# Substitutions in a minibinder against a bacterial universal stress protein

The target is a bacterial universal stress protein.

Target sequence: MIIVVGADGSDRSIVALRRAIQFADAWGAQLHVVHVMHIPSSLLGALSQVPTDLASLEQAQRQMVWNVIDPVIEGAPMDMERVDLDGYPADAIVEYAKKVKADLIVVGSRGRGELAALVLGSTSHRIVHISPCDVLVVKAPFE

Starting binder sequence: NYEDRIPIIRVYIVGKYYYDIYPPADYKYDDGIERFDIVQYELDGTEKRIVKNATLDDIVEILRQ

The two are predicted to dock like this:
């Protein structure tokens, strides 16, 4: 059994990640922790007008995200796969889940920078629509 | 960190500053124009400047300074 969890380093994604760890432990599943590096193409175009090394900037950004994720998955009792992808988050996650024949995709209700007023963020909504397998949308606890 | 968020990207200006680029914390305009918040830091992490709801042209101008 393979569980794919999307993680972008946001608080909501960390809640989803902790829930995915609980399910993977309970079911004896492998857990694939998937981060998608996504810079809007318009912003990439703007950054290309400035003398920067985009590859180095992307690598540093990936490191910042994994620095948040790694303490959460450290010591988890199951087989773990750390996966870095590029592209649109929903499409990249679903394509990866198809490739590994995942049984479940776990995501937070909202991602990085999404409006708190939304019940379901754009990434999670799209994953539910296009996923080849069951999707668990993990909601935040009540305040 | 700016509003306890991880930036979309961090841009270093060698030996001087780095900039964190975010989605807007608070959308000020409803004009369909893509906007970002950009925060300038000294290399030691001291916040120097915040520009909220910057356009792509504003970002290029800021980064070229």
């Amino acid at each position: 059994m393979i569980i794919v969890v999307g993680a972008d380093g946001s608080d909501r994604s960390i809640v989803a990640l902790r829930r995915a760890i609980q399910f993977a432990d309970a079911w004896g599943a492998q857990l694939h922790v998937v981060h998608v590096m996504h810079i809007p193409s318009s912003l990439l175009g703007a950054l290309s007008q400035v003398p920067t090394d985009l590859a180095s900037l992307e690598q540093a950004q990936r490191q910042m995200v994994w620095n948040v994720i790694d303490p959460v998955i450290e010591g988890a009792p199951m087989d773990m796969e750390r996966v870095d992808l590029d592209g649109y988050p929903a499409d990249a996650i679903v394509e990866y889940a198809k490739k590994v024949k995942a049984d479940l995709i776990v995501v937070g209700s909202r991602g990085r920078g999404e409006l708190a007023a939304l019940v379901l963020g754009s990434t999670s909504h799209r994953i539910v629509h296009i996923s080849p397998c069951d999707v668990l949308v993990v909601k935040a606890p009540f305040e | 960190n700016y509003e306890d968020r991880i930036p979309i990207i961090r841009v270093y200006i060698v030996g001087k500053y780095y900039y964190d680029i975010y989605p807007p914390a608070d959308y000020k305009y409803d004009d369909g124009i893509e906007r970002f918040d950009i925060v300038q830091y000294e290399l030691d992490g001291t916040e120097k400047r915040i520009v909220k709801n910057a356009t792509l042209d504003d970002i290029v101008e800021i980064l070229r300074q």

All structures and binding changes described here are computed from predicted interfaces, and none is measured.

## P7E

The binder's P7, in the loop before the first strand, lies against target M64 and hydrogen-bonds through its backbone to target Q61. The P7E variant is predicted to perform far worse than the starting design, which remains the parent sequence. No reliable pose emerges. Proline's ring may hold the loop in a shape that a flexible glutamate cannot maintain.

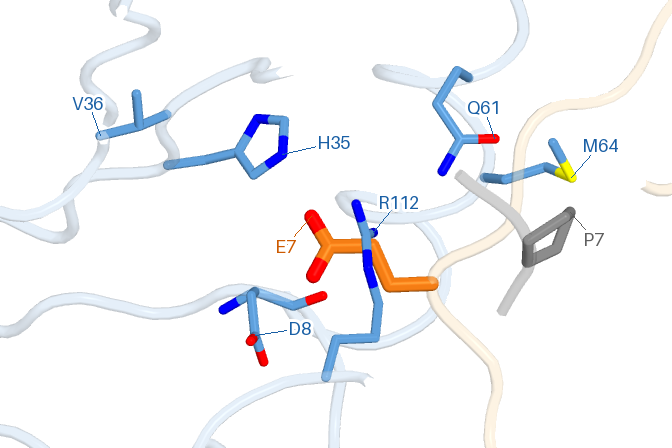
P7E, with the variant laid onto the earlier pose, near target Q61, M64 and R112 (old side chain gray, new one orange, target residues blue). In every panel, a dashed line is a polar contact in that particular model; a bond that most other predictions lack is treated as absent in the text.

## L56Q and L63F

In the binder's helix, L56 contacts target S42, L43 and A46, while L63 contacts target V50. With L56Q and L63F installed, the binder is expected to prove about equivalent, and neither is retained. Q56 touches only A46, and F63 still meets V50. Binder I8 and F36 gain target P40, and the hydrogen bond to target S42 passes from binder E34 to the backbone of I33. These gains and losses may cancel.

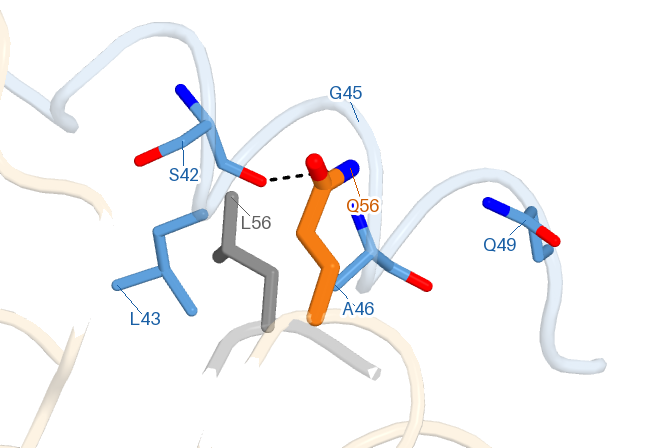
L56Q beside target S42, L43, A46 and Q49.

## I21Y and E34Q

Binder I21, on the second strand, rests against target L43, and the loop residue E34 hydrogen-bonds to target S42. For the I21Y/E34Q variant, predicted affinity stays roughly level, so the parent sequence stands. The binder adopts a different pose, in which Y21 has no consistent partner and Q34 meets target F142. The result therefore says little about how either residue suits the original site.

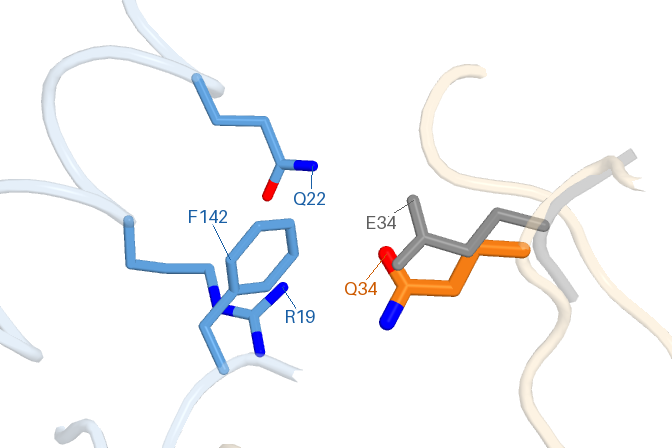
E34Q, with the old binder laid onto the new pose, near target R19, Q22 and F142.

## R5M and A25L

Neither R5 nor A25, both in binder loops, makes a consistent contact with the target. Carrying R5M and A25L, the binder is predicted to attach more firmly, and this variant becomes the parent sequence. M5 grazes target G113 and L25 grazes target L115. Nonpolar side chains may suit this target loop, but such faint contacts hardly explain the gain, and neither substitution can be credited alone.

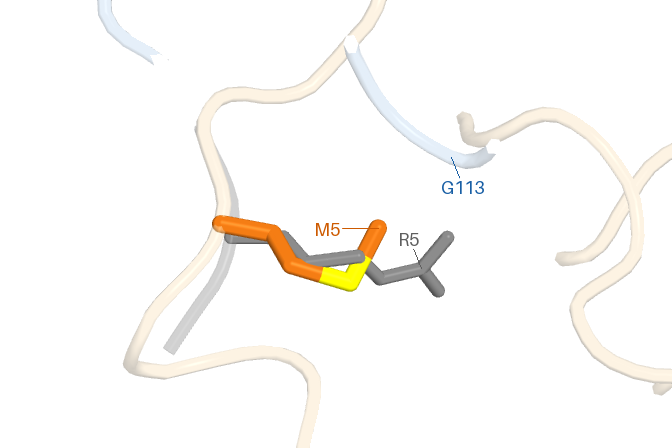
R5M beside target G113.

## P7Y and I59Y

In the new parent sequence, binder P7 contacts target M64 and forms backbone hydrogen bonds to target Q61 and R112. Binder I59, in the helix, just reaches target L43. The P7Y/I59Y variant loses much of its predicted affinity and is discarded. It has no dependable pose. Losing the proline could suffice, as P7E suggests, although a bulky tyrosine at 59 may contribute.

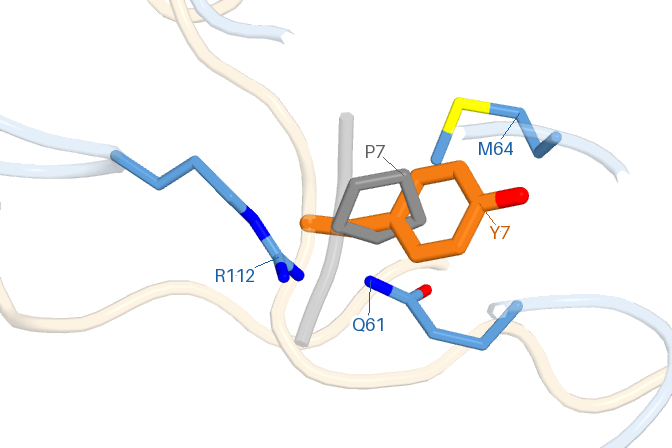
P7Y near target Q61, M64 and R112.

## I59V

This substitution shortens binder I59, which only brushes target L43. The I59V variant is computed to perform on par with the parent sequence and is not adopted. Valine keeps the same light contact, suggesting that the missing methyl group contributes little here.

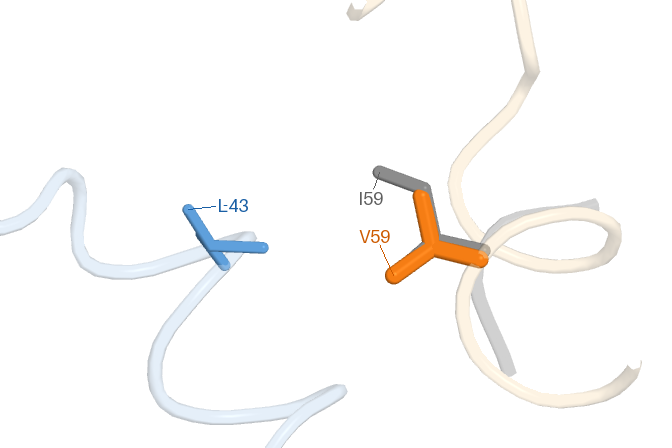
I59V beside target L43.

## V11F

Binder V11, on the first strand, lies against target L57. With V11F installed, the binder is predicted to be about as good as before, and valine stays. The phenyl ring keeps L57 and also reaches target L47, V50 and T52, while binder L56 picks up target A46. There is evidently room for an aromatic group in the model, but the broader contact brings no clear advantage.

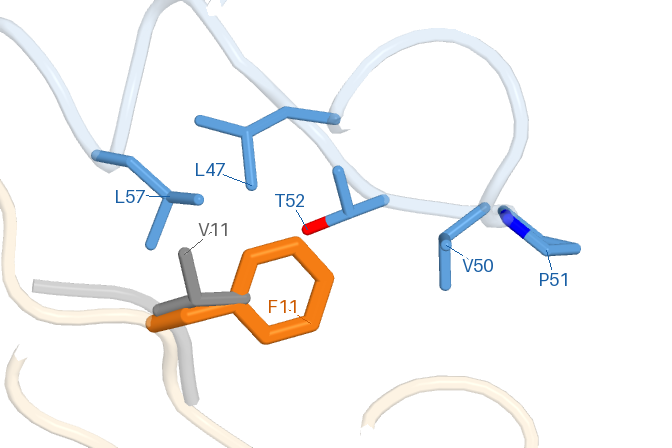
V11F among target L47, V50, T52 and L57.

## E34D

Binder E34 hydrogen-bonds to S42, in a helix of the target. For the E34D variant, computed affinity remains about level, and the parent sequence is unchanged. Aspartate preserves the bond, and binder L56 gains contact with target A46. Either carboxylate apparently can reach the serine, despite the difference in length.

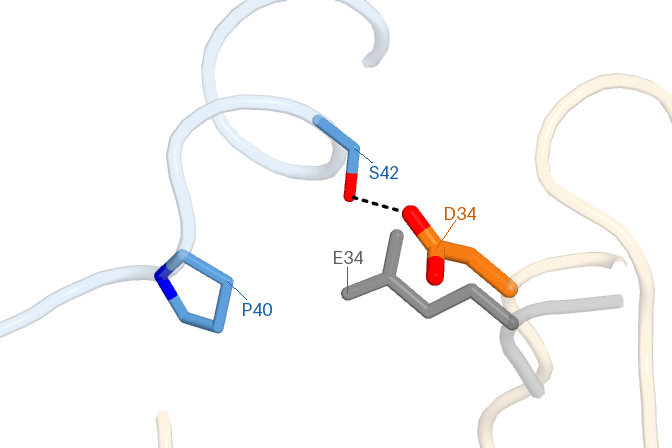
E34D near target P40 and S42.

## P23L and R64L

The binder's loop residue P23 skims target G113, and its helical R64 hydrogen-bonds to the backbone of target Q49. Carrying P23L and R64L, the binder is expected to attach with similar firmness, and the pair is not kept. L23 sits more fully against G113, L64 trades the hydrogen bond for contact with target V50, and binder L56 gains target A46. Added nonpolar contact may offset the lost bond.

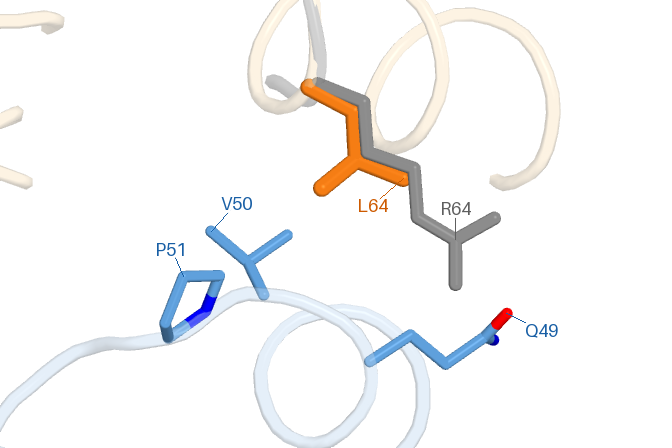
R64L near target Q49, V50 and P51.

## P23A

Here binder P23, with its marginal contact to target G113, is changed alone. The P23A variant loses predicted affinity and is set aside. Alanine has no consistent partner, and the pose shifts: binder D26 now hydrogen-bonds to target S122, but binder I6 leaves target G9 and V65, and P7 loses its bond to target Q61. Since leucine was tolerated alongside R64L, position 23 may need some bulk more than it needs proline's rigidity.

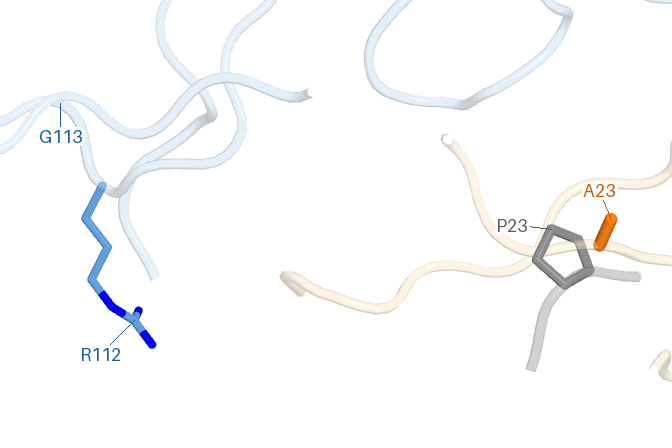
P23A near target R112 and G113.

## L56A

In the parent sequence, the binder's helical L56 contacts target S42 and L43. The L56A variant is predicted to outperform it and becomes the new parent sequence. Alanine touches only S42, but binder I59 now settles against target L43 and binder P23 against target G113. A small side chain plausibly lets the binder seat more closely, which the longer glutamine tried with L63F may not allow.

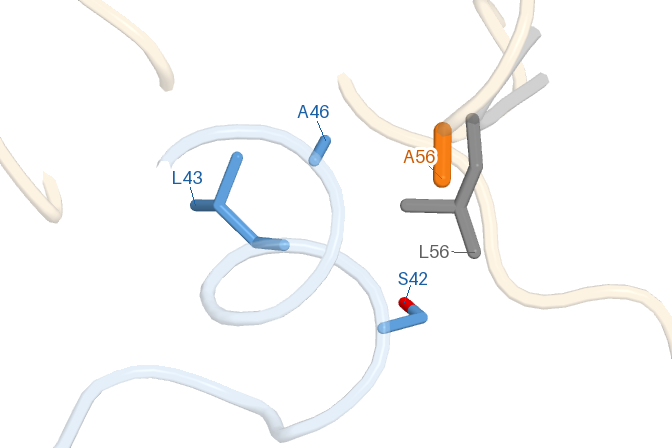
L56A beside target S42, L43 and A46.

## E34Y

Binder E34 still supplies its hydrogen bond to target S42. With E34Y installed, the binder is expected to prove inferior, so glutamate is retained. Tyrosine rests on target P40 without making the bond, and binder I9 gains target L47. Given that aspartate kept both the bond and the predicted affinity, ring contact seems a poor replacement for a polar link to S42 in this pose.

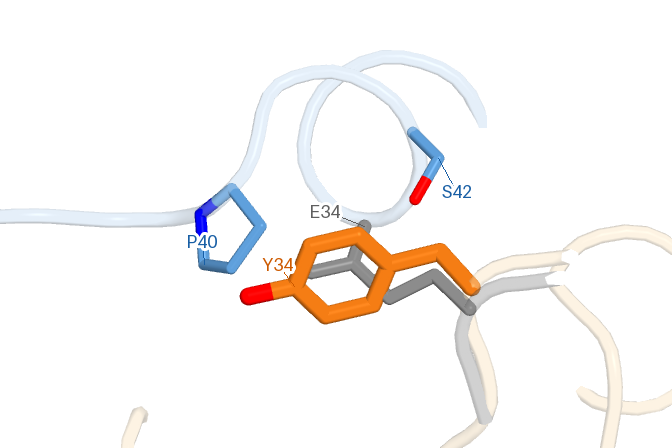
E34Y near target P40 and S42.

## F36D and I59M

Binder F36, in a loop, covers target P40 and L43, and binder I59 also contacts L43. For the F36D/I59M variant, predicted affinity falls steeply, and the pair is rejected. The model finds no convincing pose. Placing a charge against a nonpolar patch is the likelier cause, as burying a carboxylate is costly, but methionine's share cannot be separated.

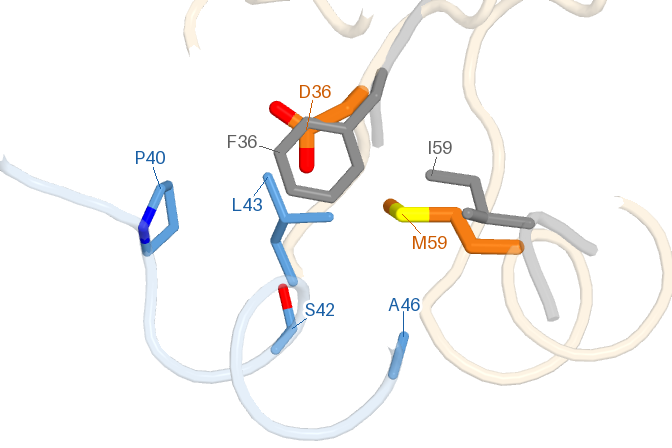
F36D and I59M near target P40, S42, L43 and A46.

## Y12R and E34Y

Binder Y12, on the first strand, lightly touches target T52 and L57, while E34 bonds to target S42. Carrying Y12R and E34Y, the binder is predicted to attach less firmly, and neither is carried forward. R12 only brushes L57, Y34 again exchanges the bond for contact with target P40, and binder I59 gains target A46. E34Y alone is already unfavorable, so the effect of arginine is unclear.

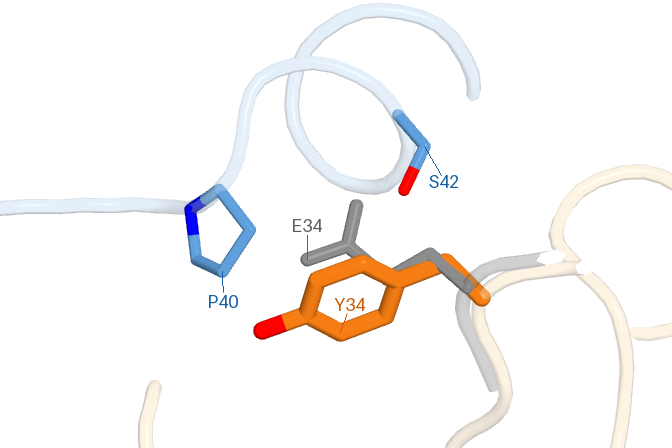
E34Y, in the variant with Y12R, near target P40 and S42.

## P7K and Y12V

Binder P7 engages target Q61 and M64, and binder Y12 grazes target T52 and L57. The P7K/Y12V variant loses computed affinity, leaving the parent sequence in place. K7 keeps the backbone bond to Q61, but both it and binder R10 lose M64. V12 just reaches L57, and binder I9 gains target L47. The decline fits a need for proline at 7, although valine's role is unresolved.

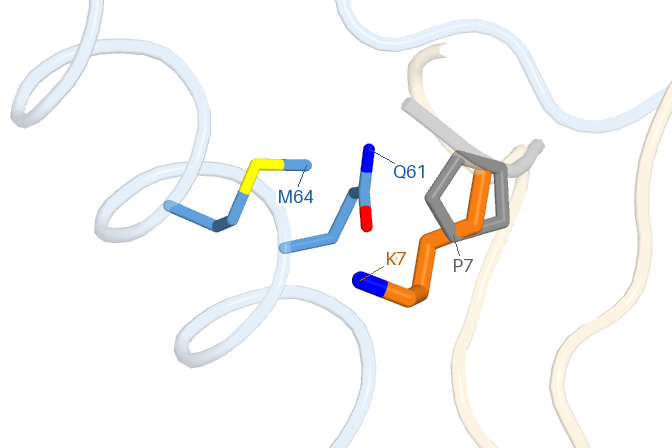
P7K near target Q61 and M64.

## P7L

This substitution offers a nonpolar replacement for binder P7, which rests on target M64 and bonds to target Q61. The P7L variant is predicted to perform worse than the parent sequence and is dropped. Leucine keeps both interactions and adds a backbone bond to target R112, while binder I9 gains target L47. However, binder I6 loses target G9 and binder R10 loses M64. With every variant lacking P7 faring worse, the proline probably serves to position its neighbors.

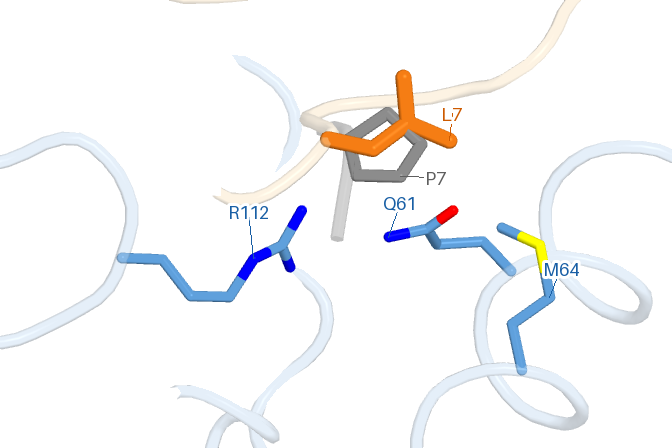
P7L near target Q61, M64 and R112.

## R10Y

Binder R10, on the first strand, lies against target M64. With R10Y installed, the binder is predicted to prove markedly inferior, and arginine stays. Tyrosine still contacts M64, while binder I9 gains target L47 and binder E34 gains target P40. These contacts do not explain so large a loss. Arginine's charge or flexibility may matter in a way they do not show.

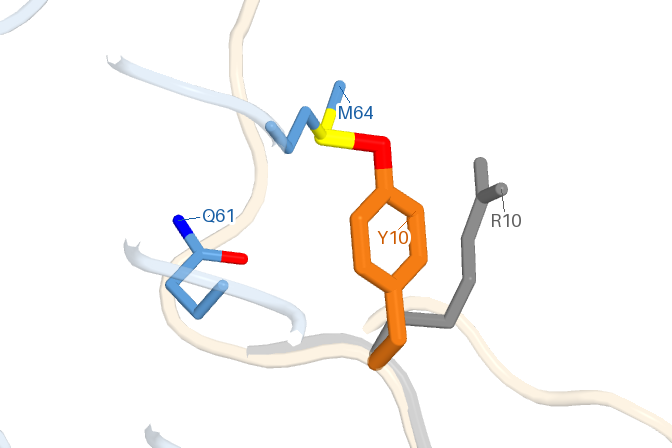
R10Y near target Q61 and M64.

## Y12P

Binder Y12, with its glancing contacts to target T52 and L57, is now changed alone. For the Y12P variant, predicted affinity rises, and the substitution is kept. Proline sits directly against L57, while the neighboring binder V11 loses that contact. Its compact ring and constrained backbone may present a better surface to the leucine than tyrosine, arginine or valine, each of which only grazes it. Proline often disrupts strands, so this is probably a local effect.

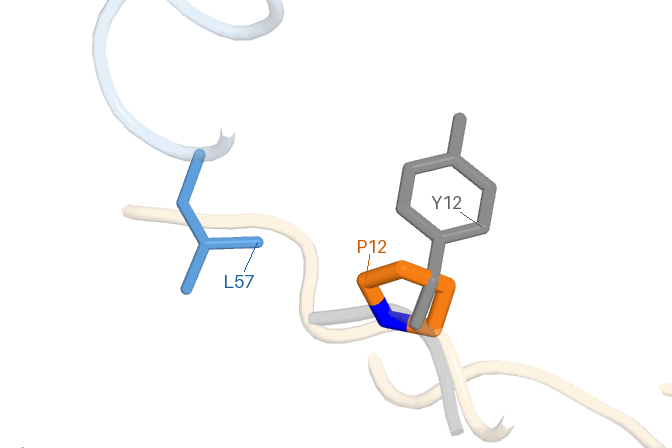
Y12P beside target L57.

## The final design and the target's preferences

The best design carries R5M, A25L, L56A and Y12P. It has a confidently modelled interface and is predicted to bind far better than the starting design.

Final binder sequence: NYEDMIPIIRVPIVGKYYYDIYPPLDYKYDDGIERFDIVQYELDGTEKRIVKNATADDIVEILRQ

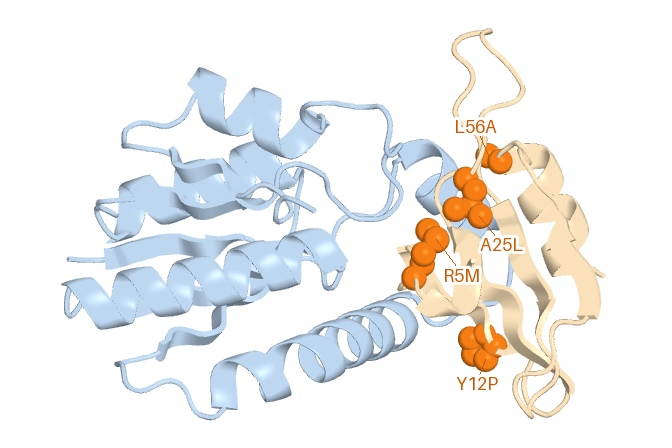
The whole final complex, with the target pale blue, the binder pale orange and side chains that differ from the start as orange spheres.

The predictions favor a largely nonpolar interface over two regions of the target. Around target I39, P40 and L43, the binder supplies I8, I21, F36 and I59. Its helix extends this surface, with V60 on target A46 and Q49 and L63 on target V50. A small residue is favored at binder position 56, opposite target S42.

Along the target helix from L57 to V68, the contacts come from binder I6, P7, I9, R10 and P12. Here the predictions favor proline at 7 and 12 and arginine over tyrosine at 10. Near target G113 and L115, they favor proline over alanine at binder position 23 and, as a pair, methionine at 5 and leucine at 25, although neither of these two makes a firm contact in the final model.

Among the polar links, the P7 backbone bonds to target Q61, and either glutamate or aspartate at binder position 34 serves target S42. The bond from binder R64 to the target Q49 backbone appears dispensable, at least alongside P23L.

The changes to avoid are replacing P7, putting tyrosine at 10 or 34, shrinking P23 to alanine and, probably, introducing a charge at 36. Extra contact alone, as with phenylalanine at 11, is not enough to raise predicted affinity.